# Substitutions in a nanobody against an HNH domain-containing protein

The target is an HNH domain-containing protein from Actinomycetes.

Target sequence: MAQLKVESAGKCMYCESFVDDVSYAAVEHVRPKSKFPDQVLEWGNLGIVCTRCNTNKGSYWTDDESLTLINPYQDDVEAHLSFHGPMTMARVGSSRGENTVRKLQFSQRVDLLISRAAQMENLYTLITAWATAEDGSELKELRAEDVRAAIGKGVEYAGVLRAFARRSGFPVTGD

Starting nanobody, numbered sequentially along the chain: EVQLVESGGGVVQPGGSLRLSCVASRINVENSYIAWYRQTPGNQRDWLATIFGRWYIDYADSVKGRFTVSRDNAKNTVYLQMNSLRPEDTALYYCRDMLSDYWGQGTLVTVSS

Computed backbone of the complex, before any changes:
């Protein structure tokens, strides 16, 4: 549990919300233990999931590769999903993306959208401060460091925030 | 069940302006994720602008600077102010509640000399 929390940055693998209390978080078996009992403890089969995503996913699994949920640890997420502001949407033509958005109810989770929008507002403040600093100045580089820290892989909603930073004109590395 | 009614469309000359309204029922626009789209015959609906929550507003690059989305919570209405209209803005315009995936019936905007 502690090693898995470190490797996941303490975030839900699907929505990237921080999981504050591990006793209420699910250790998600990527392949459900009810269907794959011989893989329950395999490292590649584990992920941390928040209560809402775990409830929505249930024991869902399929052998149809066109309908499997996106696994952020193994899949190219950007091939299947995109962000429209705080909302996760499926890319056109991705049945896996569409199924993921539908099963996890990303379009219907108002509390998630509000939380993401609040973090986006904080980031917008940092990006605006960076954008108004004089090009080439030490101040602009310090403010760029603040933006980069706010969109690091370990932050809550990193995917949404990195997409928002790119759309706002900040040079996001690691695409 | 959610209802969205668009109005304010019409015929306008290039360079002109129109303000579209989207009046909502059975949802509060203050707590809703509302977007404007448009559609020309034979094409998919194109996203134009979104308004959500206290501060989030975004625009498609094709209309940024010309179109402005706003909201009047007391009237439960979302507006699309369209300025500097061009013939290619001719389309059927829809508002959409993205949380319920409900679309209005649309209002027609024609930009012609």
């Amino acid at each position: 549990m502690a090693q898995l929390k470190v490797e996941s940055a303490g975030k839900c693998m699907y929505c990237e919300s921080f999981v504050d209390d591990v006793s209420y978080a699910a250790v998600e078996h990527v392949r459900p233990k009810s269907k794959f009992p011989d893989q329950v403890l395999e490292w590649g089969n584990l992920g941390i999931v928040c209560t809402r995503c775990n409830t929505n996913k249930g024991s869902y699994w399929t052998d149809d590769e066109s309908l499997t949920l996106i696994n952020p640890y193994q899949d190219d997420v950007e091939a299947h999903l995109s962000f429209h502001g705080p909302m996760t949407m499926a890319r056109v033509g991705s049945s896996r993306g569409e199924n993921t958005v539908r099963k996890l109810q990303f379009s219907q989770r108002v509390d998630l959208l509000i939380s993401r929008a609040a973090q986006m507002e904080n980031l917008y403040t940092l990006i605006t401060a960076w954008a108004t600093a004089e090009d080439g100045s030490e101040l602009k580089e310090l403010r760029a460091e603040d933006v980069r820290a706010a969109i690091g892989k370990g932050v809550e909603y990193a995917g949404v925030l990195r997409a928002f930073a790119r759309r706002s004109g900040f040079p996001v590395t690691g695409d | 069940e959610v209802q969205l009614v668009e109005s304010g469309g019409g015929v306008v000359q290039p360079g002109g302006s129109l303000r579209l309204s989207c009046v909502a029922s059975r949802i509060n626009v203050e707590n809703s994720y509302i977007a404007w789209y448009r559609q020309t015959p034979g094409n998919q609906r194109d996203w134009l602008a979104t308004i959500f929550g206290r501060w989030y507003i975004d625009y498609a690059d094709s209309v940024k600077g010309r179109f402005t989305v706003s909201r009047d919570n007391a009237k439960n209405t979302v507006y699309l102010q369209m300025n500097s209209l061009r013939p290619e803005d001719t389309a059927l315009y829809y508002c959409r509640d993205m949380l319920s995936d409900y679309w209005g019936q649309g209002t027609l905007v024609t930009v012609s000399s």

All structures and binding effects described here come from computation, and none has been measured.

1. What happens when the nanobody takes serine in place of Phe52 and asparagine in place of Trp55 in CDR2, plus tyrosine in place of Leu99 in CDR3? Predicted binding is far weaker. Phe52 originally rests against target Pro86, Leu113, Ile114 and Ala117, Trp55 against target Met120, Glu121 and Phe164, and Leu99 against target Val110. The variant cannot be placed reliably, perhaps because small polar groups cover this largely nonpolar surface poorly.

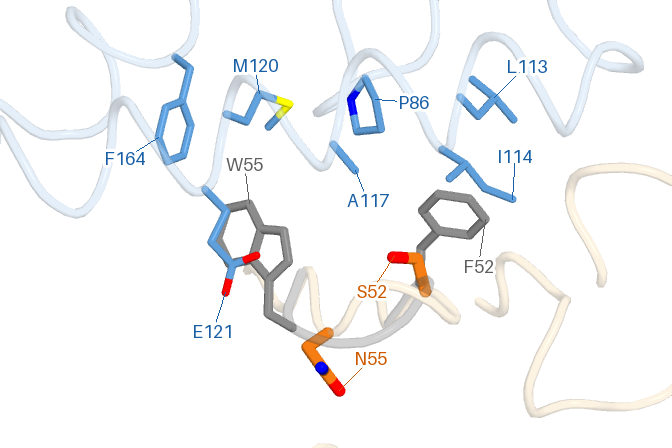
Serine in place of Phe52 and asparagine in place of Trp55, overlaid on the earlier pose, with old side chains gray, new ones orange and target residues, including Leu113 and Met120, blue. These views use one predicted model apiece and draw its polar contacts as dashes; the discussion ignores those that don't recur across predictions.

2. How does the starting design fare with phenylalanine in place of Trp55, glutamate in place of Asp58 and glycine in place of Ser100? The calculation strongly disfavors the set and finds no dependable pose. Phenylalanine cannot make Trp55's hydrogen bond to the target's Ala117 backbone, and the longer glutamate may disturb Asp58's salt bridge to target Arg167. Ser100, in CDR3, has no steady contact to lose.

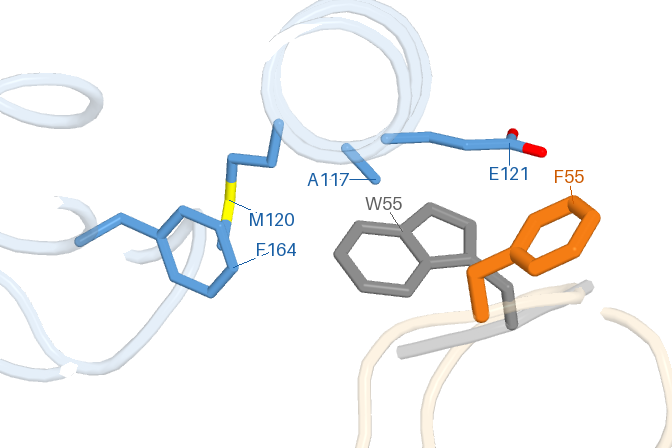
Phenylalanine in place of Trp55, beside target Ala117, Met120, Glu121 and Phe164.

3. What about threonine in place of Tyr56, in CDR2? On the starting design, it is expected to hurt badly. Tyr56 hydrogen-bonds to the target's Gly85 backbone and lies against target Gly85, Pro86 and Met120. Threonine is probably too short to do the same, and no trustworthy pose emerges.

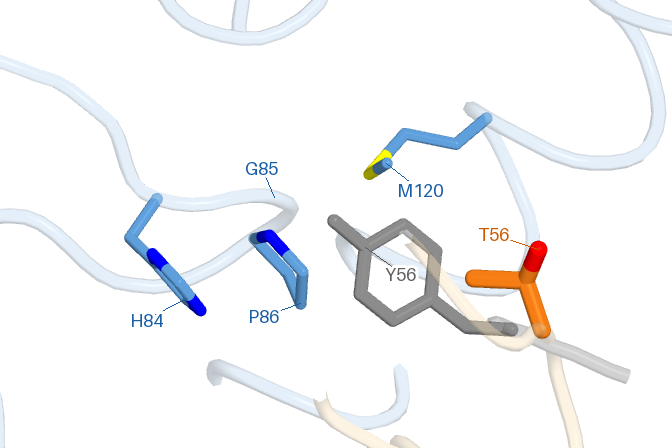
Threonine in place of Tyr56, overlaid on the earlier pose near target Gly85, Pro86 and Met120.

4. What does phenylalanine in place of Tyr33 do in CDR1? It is predicted to boost binding, and this design becomes the current lead. The hydrogen bond to the target's His84 backbone goes, but the ring still meets target His84, Pro86 and Met87, and binder Thr50 gains packing against that histidine. The hydroxyl may not repay the cost of taking it out of water.

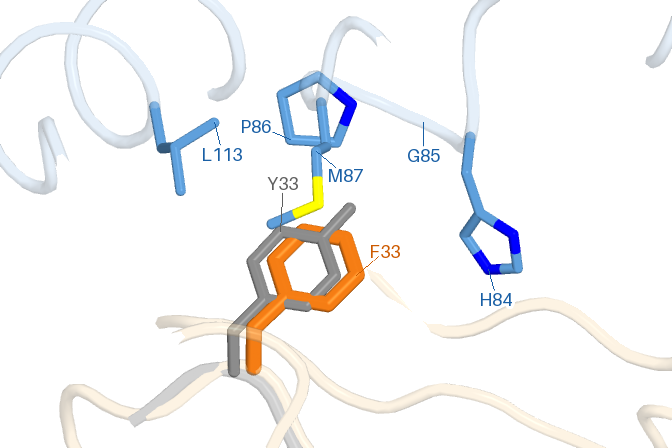
Phenylalanine in place of Tyr33, with target His84, Pro86 and Met87.

5. How does the current lead respond to glutamate in place of Arg54, in CDR2? The substitution is predicted to be very harmful. Arg54 forms a salt bridge with target Glu121, so reversing its charge would bring two acids together. That repulsion may explain why the variant finds no convincing pose.

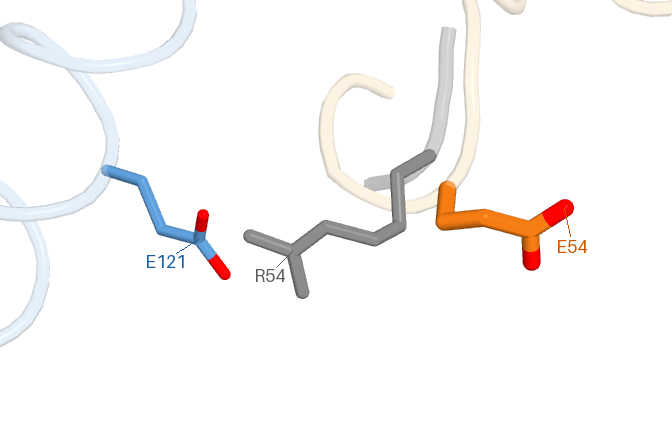
Glutamate in place of Arg54, overlaid on the earlier pose beside target Glu121.

6. What follows from isoleucine in place of Trp55? Predicted binding is much weaker. In the current lead, tryptophan spans target Ala117, Met120, Glu121, Tyr124 and Phe164 and hydrogen-bonds to the Ala117 backbone. Isoleucine reaches only Glu121, and a new contact between binder Leu99 and target Leu113 apparently cannot make up for the missing ring.

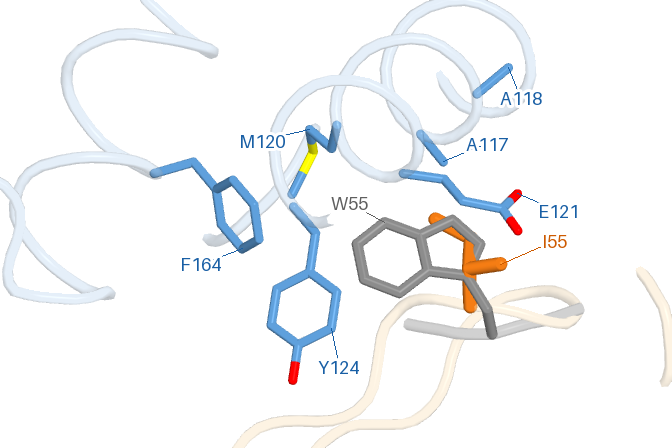
Isoleucine in place of Trp55, among target Ala117, Met120, Glu121, Tyr124 and Phe164.

7. What if CDR2 takes leucine in place of Tyr56, tryptophan in place of Asp58 and methionine in place of Tyr59? Together they are predicted to diminish binding sharply, leaving the pose uncertain. Leucine cannot supply Tyr56's hydrogen bond to target Gly85, nor tryptophan the salt bridge to target Arg167. Tyr59 holds that arginine through its backbone, which methionine could in principle still do, but this round cannot separate the effects.

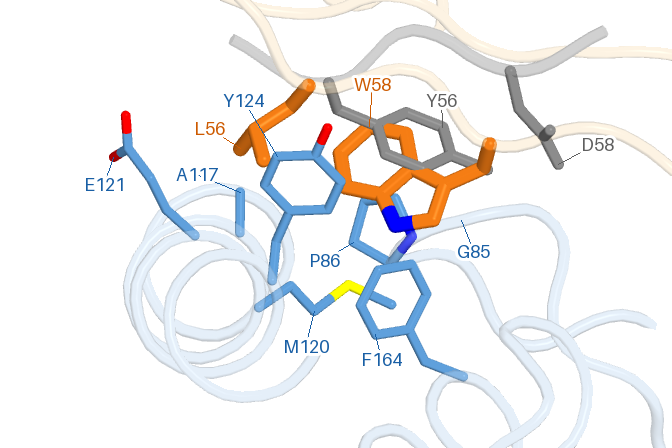
Leucine in place of Tyr56 and tryptophan in place of Asp58, near target Gly85, Met120 and Phe164.

8. With Phe33 now present, what does threonine in place of Tyr56 do? The calculation favors it, and it joins the current lead. The pose shifts: Thr56 meets target Tyr124 and Phe164 instead of tyrosine's old partners. Binder Phe33 leaves target His84 and Met87 for the helix residues Leu113, Ile114 and Ala117, while binder Thr50 loses its hydrogen bond to His84. Only position 33 differs from round 3, suggesting that it influences whether this arrangement is accessible.

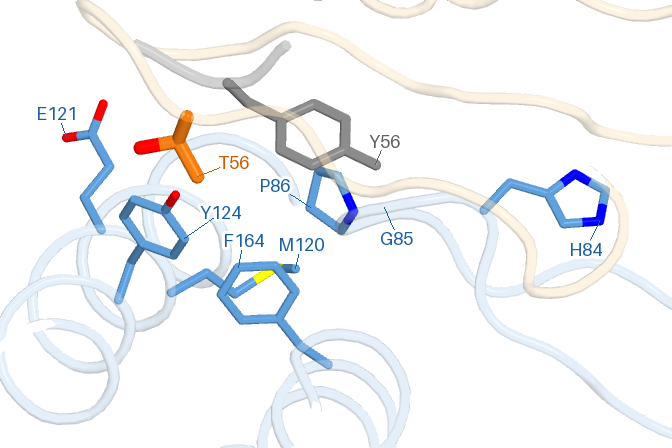
Threonine in place of Tyr56, with target Gly85, Pro86, Tyr124 and Phe164.

9. What is the effect of histidine in place of Arg54? It is predicted to be harmless but no better, so the current lead keeps arginine. In the shifted pose, either residue hydrogen-bonds to target Glu121 through its own backbone, which probably makes the side chain less important.

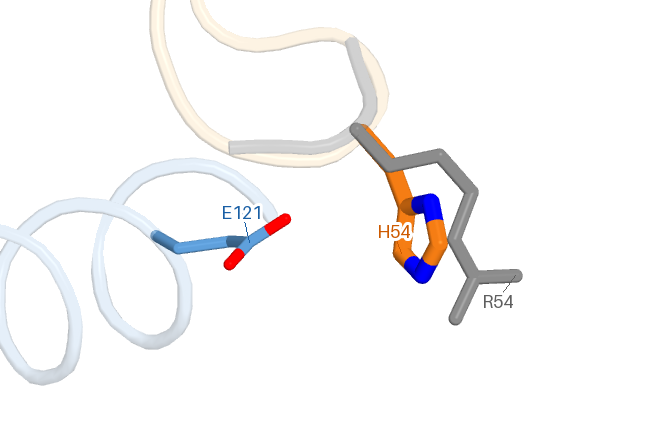
Histidine in place of Arg54, next to target Glu121.

10. How do arginine in place of Glu30, tyrosine in place of Phe33 and lysine in place of Gly53 fare together? They are strongly disfavored by the calculation. The nanobody sits differently, with Tyr33 against target Asn122, away from Phe33's nonpolar patch. Gly53's backbone hydrogen bond to target Glu121 disappears, while position 30 has no steady contact before or after. The added hydroxyl or lysine's bulk could be responsible.

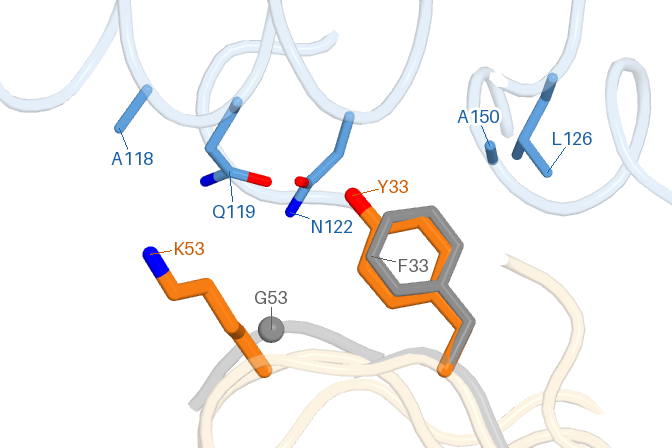
Tyrosine in place of Phe33 and lysine in place of Gly53, with the old binder overlaid on the new pose near target Ala118, Gln119 and Asn122.

11. How do arginine in place of Glu30, leucine in place of Phe33 and serine in place of Trp55 fare together? Predicted binding is stronger, and all three pass into the current lead. Leu33 keeps target Pro86 but gives up Leu113, Ile114 and Ala117. Trp55's contact with target Tyr124 goes too, and neither Ser55 nor Arg30 steadily touches the target. These contacts do not explain the gain.

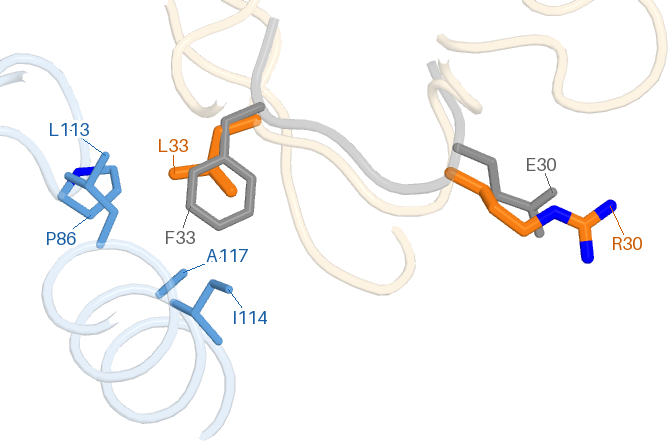
Leucine in place of Phe33 and arginine in place of Glu30, with target Pro86, Leu113, Ile114 and Ala117.

12. What comes of isoleucine in place of Thr50, in CDR2? Predicted binding is about the same, and threonine stays. Its hydrogen bond to the target's His84 backbone gives way to glancing contact with target Gly85 and Pro86, and binder Asp58, Arg96 and Met98 each lose some packing. Why these losses cost so little is unclear.

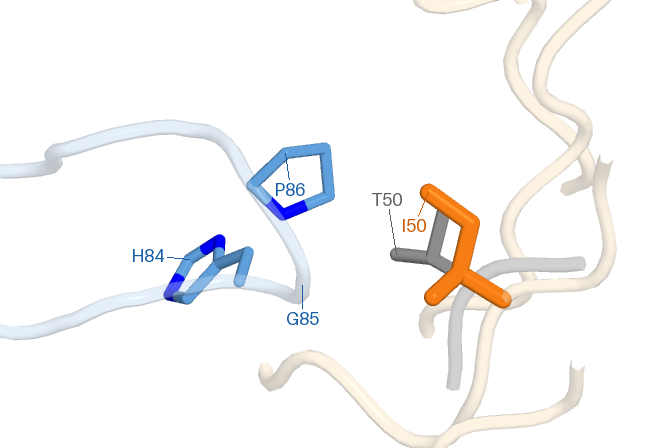
Isoleucine in place of Thr50, beside target His84, Gly85 and Pro86.

13. What about phenylalanine in place of Thr56, glutamine in place of Asp58 and, in CDR3, asparagine in place of Arg96? The combination is expected to hurt greatly. Phe56 retains target Tyr124 and Phe164, but neutral Gln58 loses the salt bridge to target Arg167. Asn96 no longer reaches target Met87, and binder Gln44 parts from target Val92. The lost charge pair is a plausible contributor.

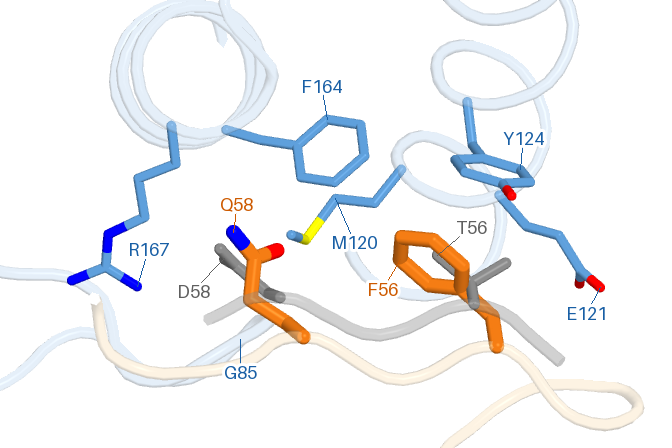
Glutamine in place of Asp58 and phenylalanine in place of Thr56, near target Tyr124, Phe164 and Arg167.

14. What does arginine in place of Leu33 do? It is predicted to diminish binding severely, and no reliable pose is found. Leucine sits against target Pro86, in nonpolar surroundings that probably offer little to a long, charged side chain.

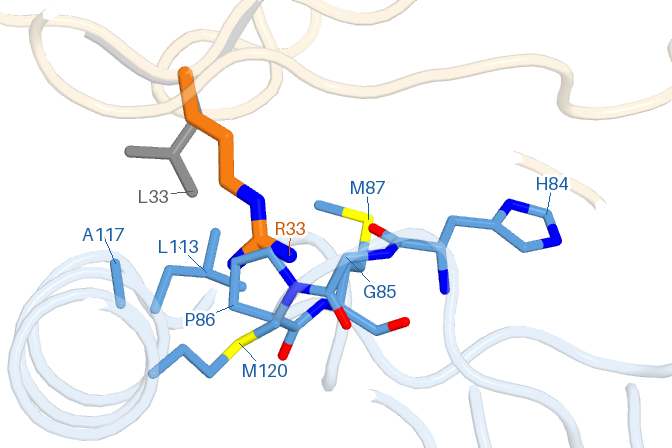
Arginine in place of Leu33, overlaid on the earlier pose near target Pro86, Met87 and Leu113.

15. How does CDR3 respond to tryptophan in place of Met98? Predicted binding is weaker. Tryptophan keeps target His84 and Met87 and adds Pro86, while binder Asp58 gains a hydrogen bond to the target's Gly85 backbone. However, the nanobody's framework residues Tyr37 and Gln44 lose target His84 and Val92, respectively. The bulky ring may gain its contacts by displacing more useful ones.

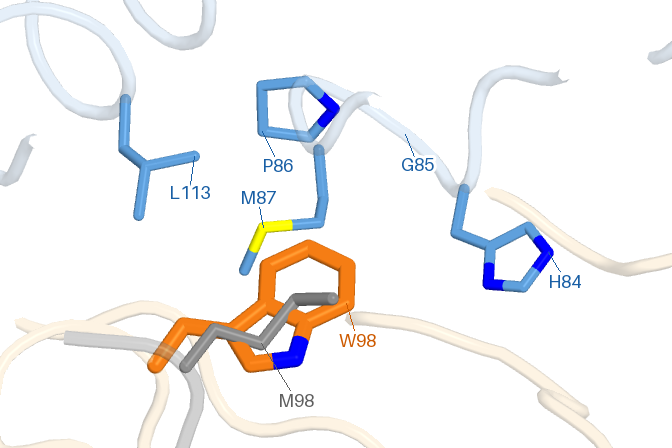
Tryptophan in place of Met98, with target His84, Pro86 and Met87.

16. What happens with glutamine in place of Asp58 alone? The calculation disfavors it heavily. Glutamine hydrogen-bonds to the target's Gly85 backbone and touches target Phe164 and Arg167, but the salt bridge is gone, as is binder Gln44's contact with target Val92. A neutral polar group appears to be a poor substitute for aspartate's charge.

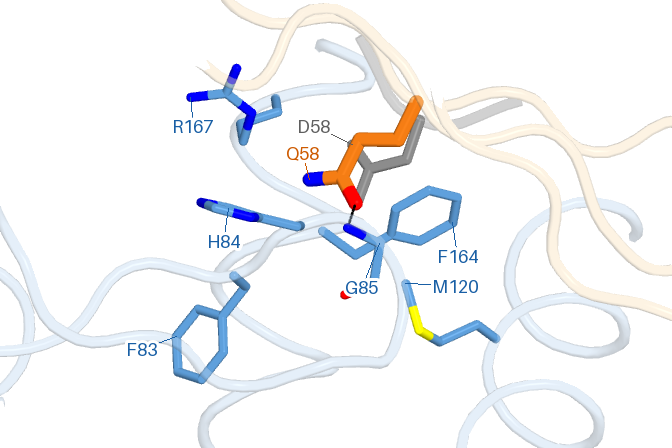
Glutamine in place of Asp58, beside target Gly85, Phe164 and Arg167.

The best design overall comes from round 11, and its predicted binding is far stronger than the starting nanobody's, with a confidently modelled interface. It carries arginine in place of Glu30, leucine in place of Tyr33, serine in place of Trp55 and threonine in place of Tyr56.

Final sequence: EVQLVESGGGVVQPGGSLRLSCVASRINVRNSLIAWYRQTPGNQRDWLATIFGRSTIDYADSVKGRFTVSRDNAKNTVYLQMNSLRPEDTALYYCRDMLSDYWGQGTLVTVSS

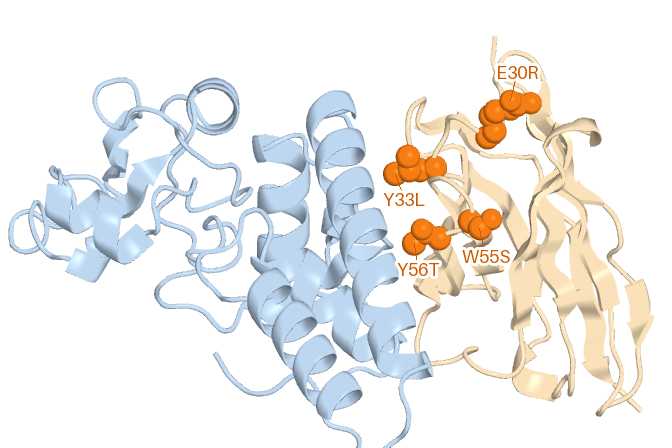
The whole final complex, with the target pale blue, the binder pale orange and side chains that differ from the start as orange spheres.

Against this target, the predictions favor a binder that surrounds target His84 through Met87. Binder Tyr37 and Thr50 supply hydrogen bonds there, though the latter seems dispensable, while Leu33, Trp47, Arg96 and Met98 supply packing. On the target's helices, the predictions favor aromatic Phe52 against target Ala117 and Met120, nonpolar Leu99 against target Leu113, and compact Thr56 against target Tyr124 and Phe164. The clearest charge preference is for Asp58 opposite target Arg167.

The calculations argue against neutralizing binder position 58, putting arginine at the preferably nonpolar position 33, placing an acid at 54 near target Glu121, or crowding 98 with tryptophan. Other preferences depend on context: Trp55 appears important in the original pose, yet gives way to serine in a favored combination once the nanobody shifts.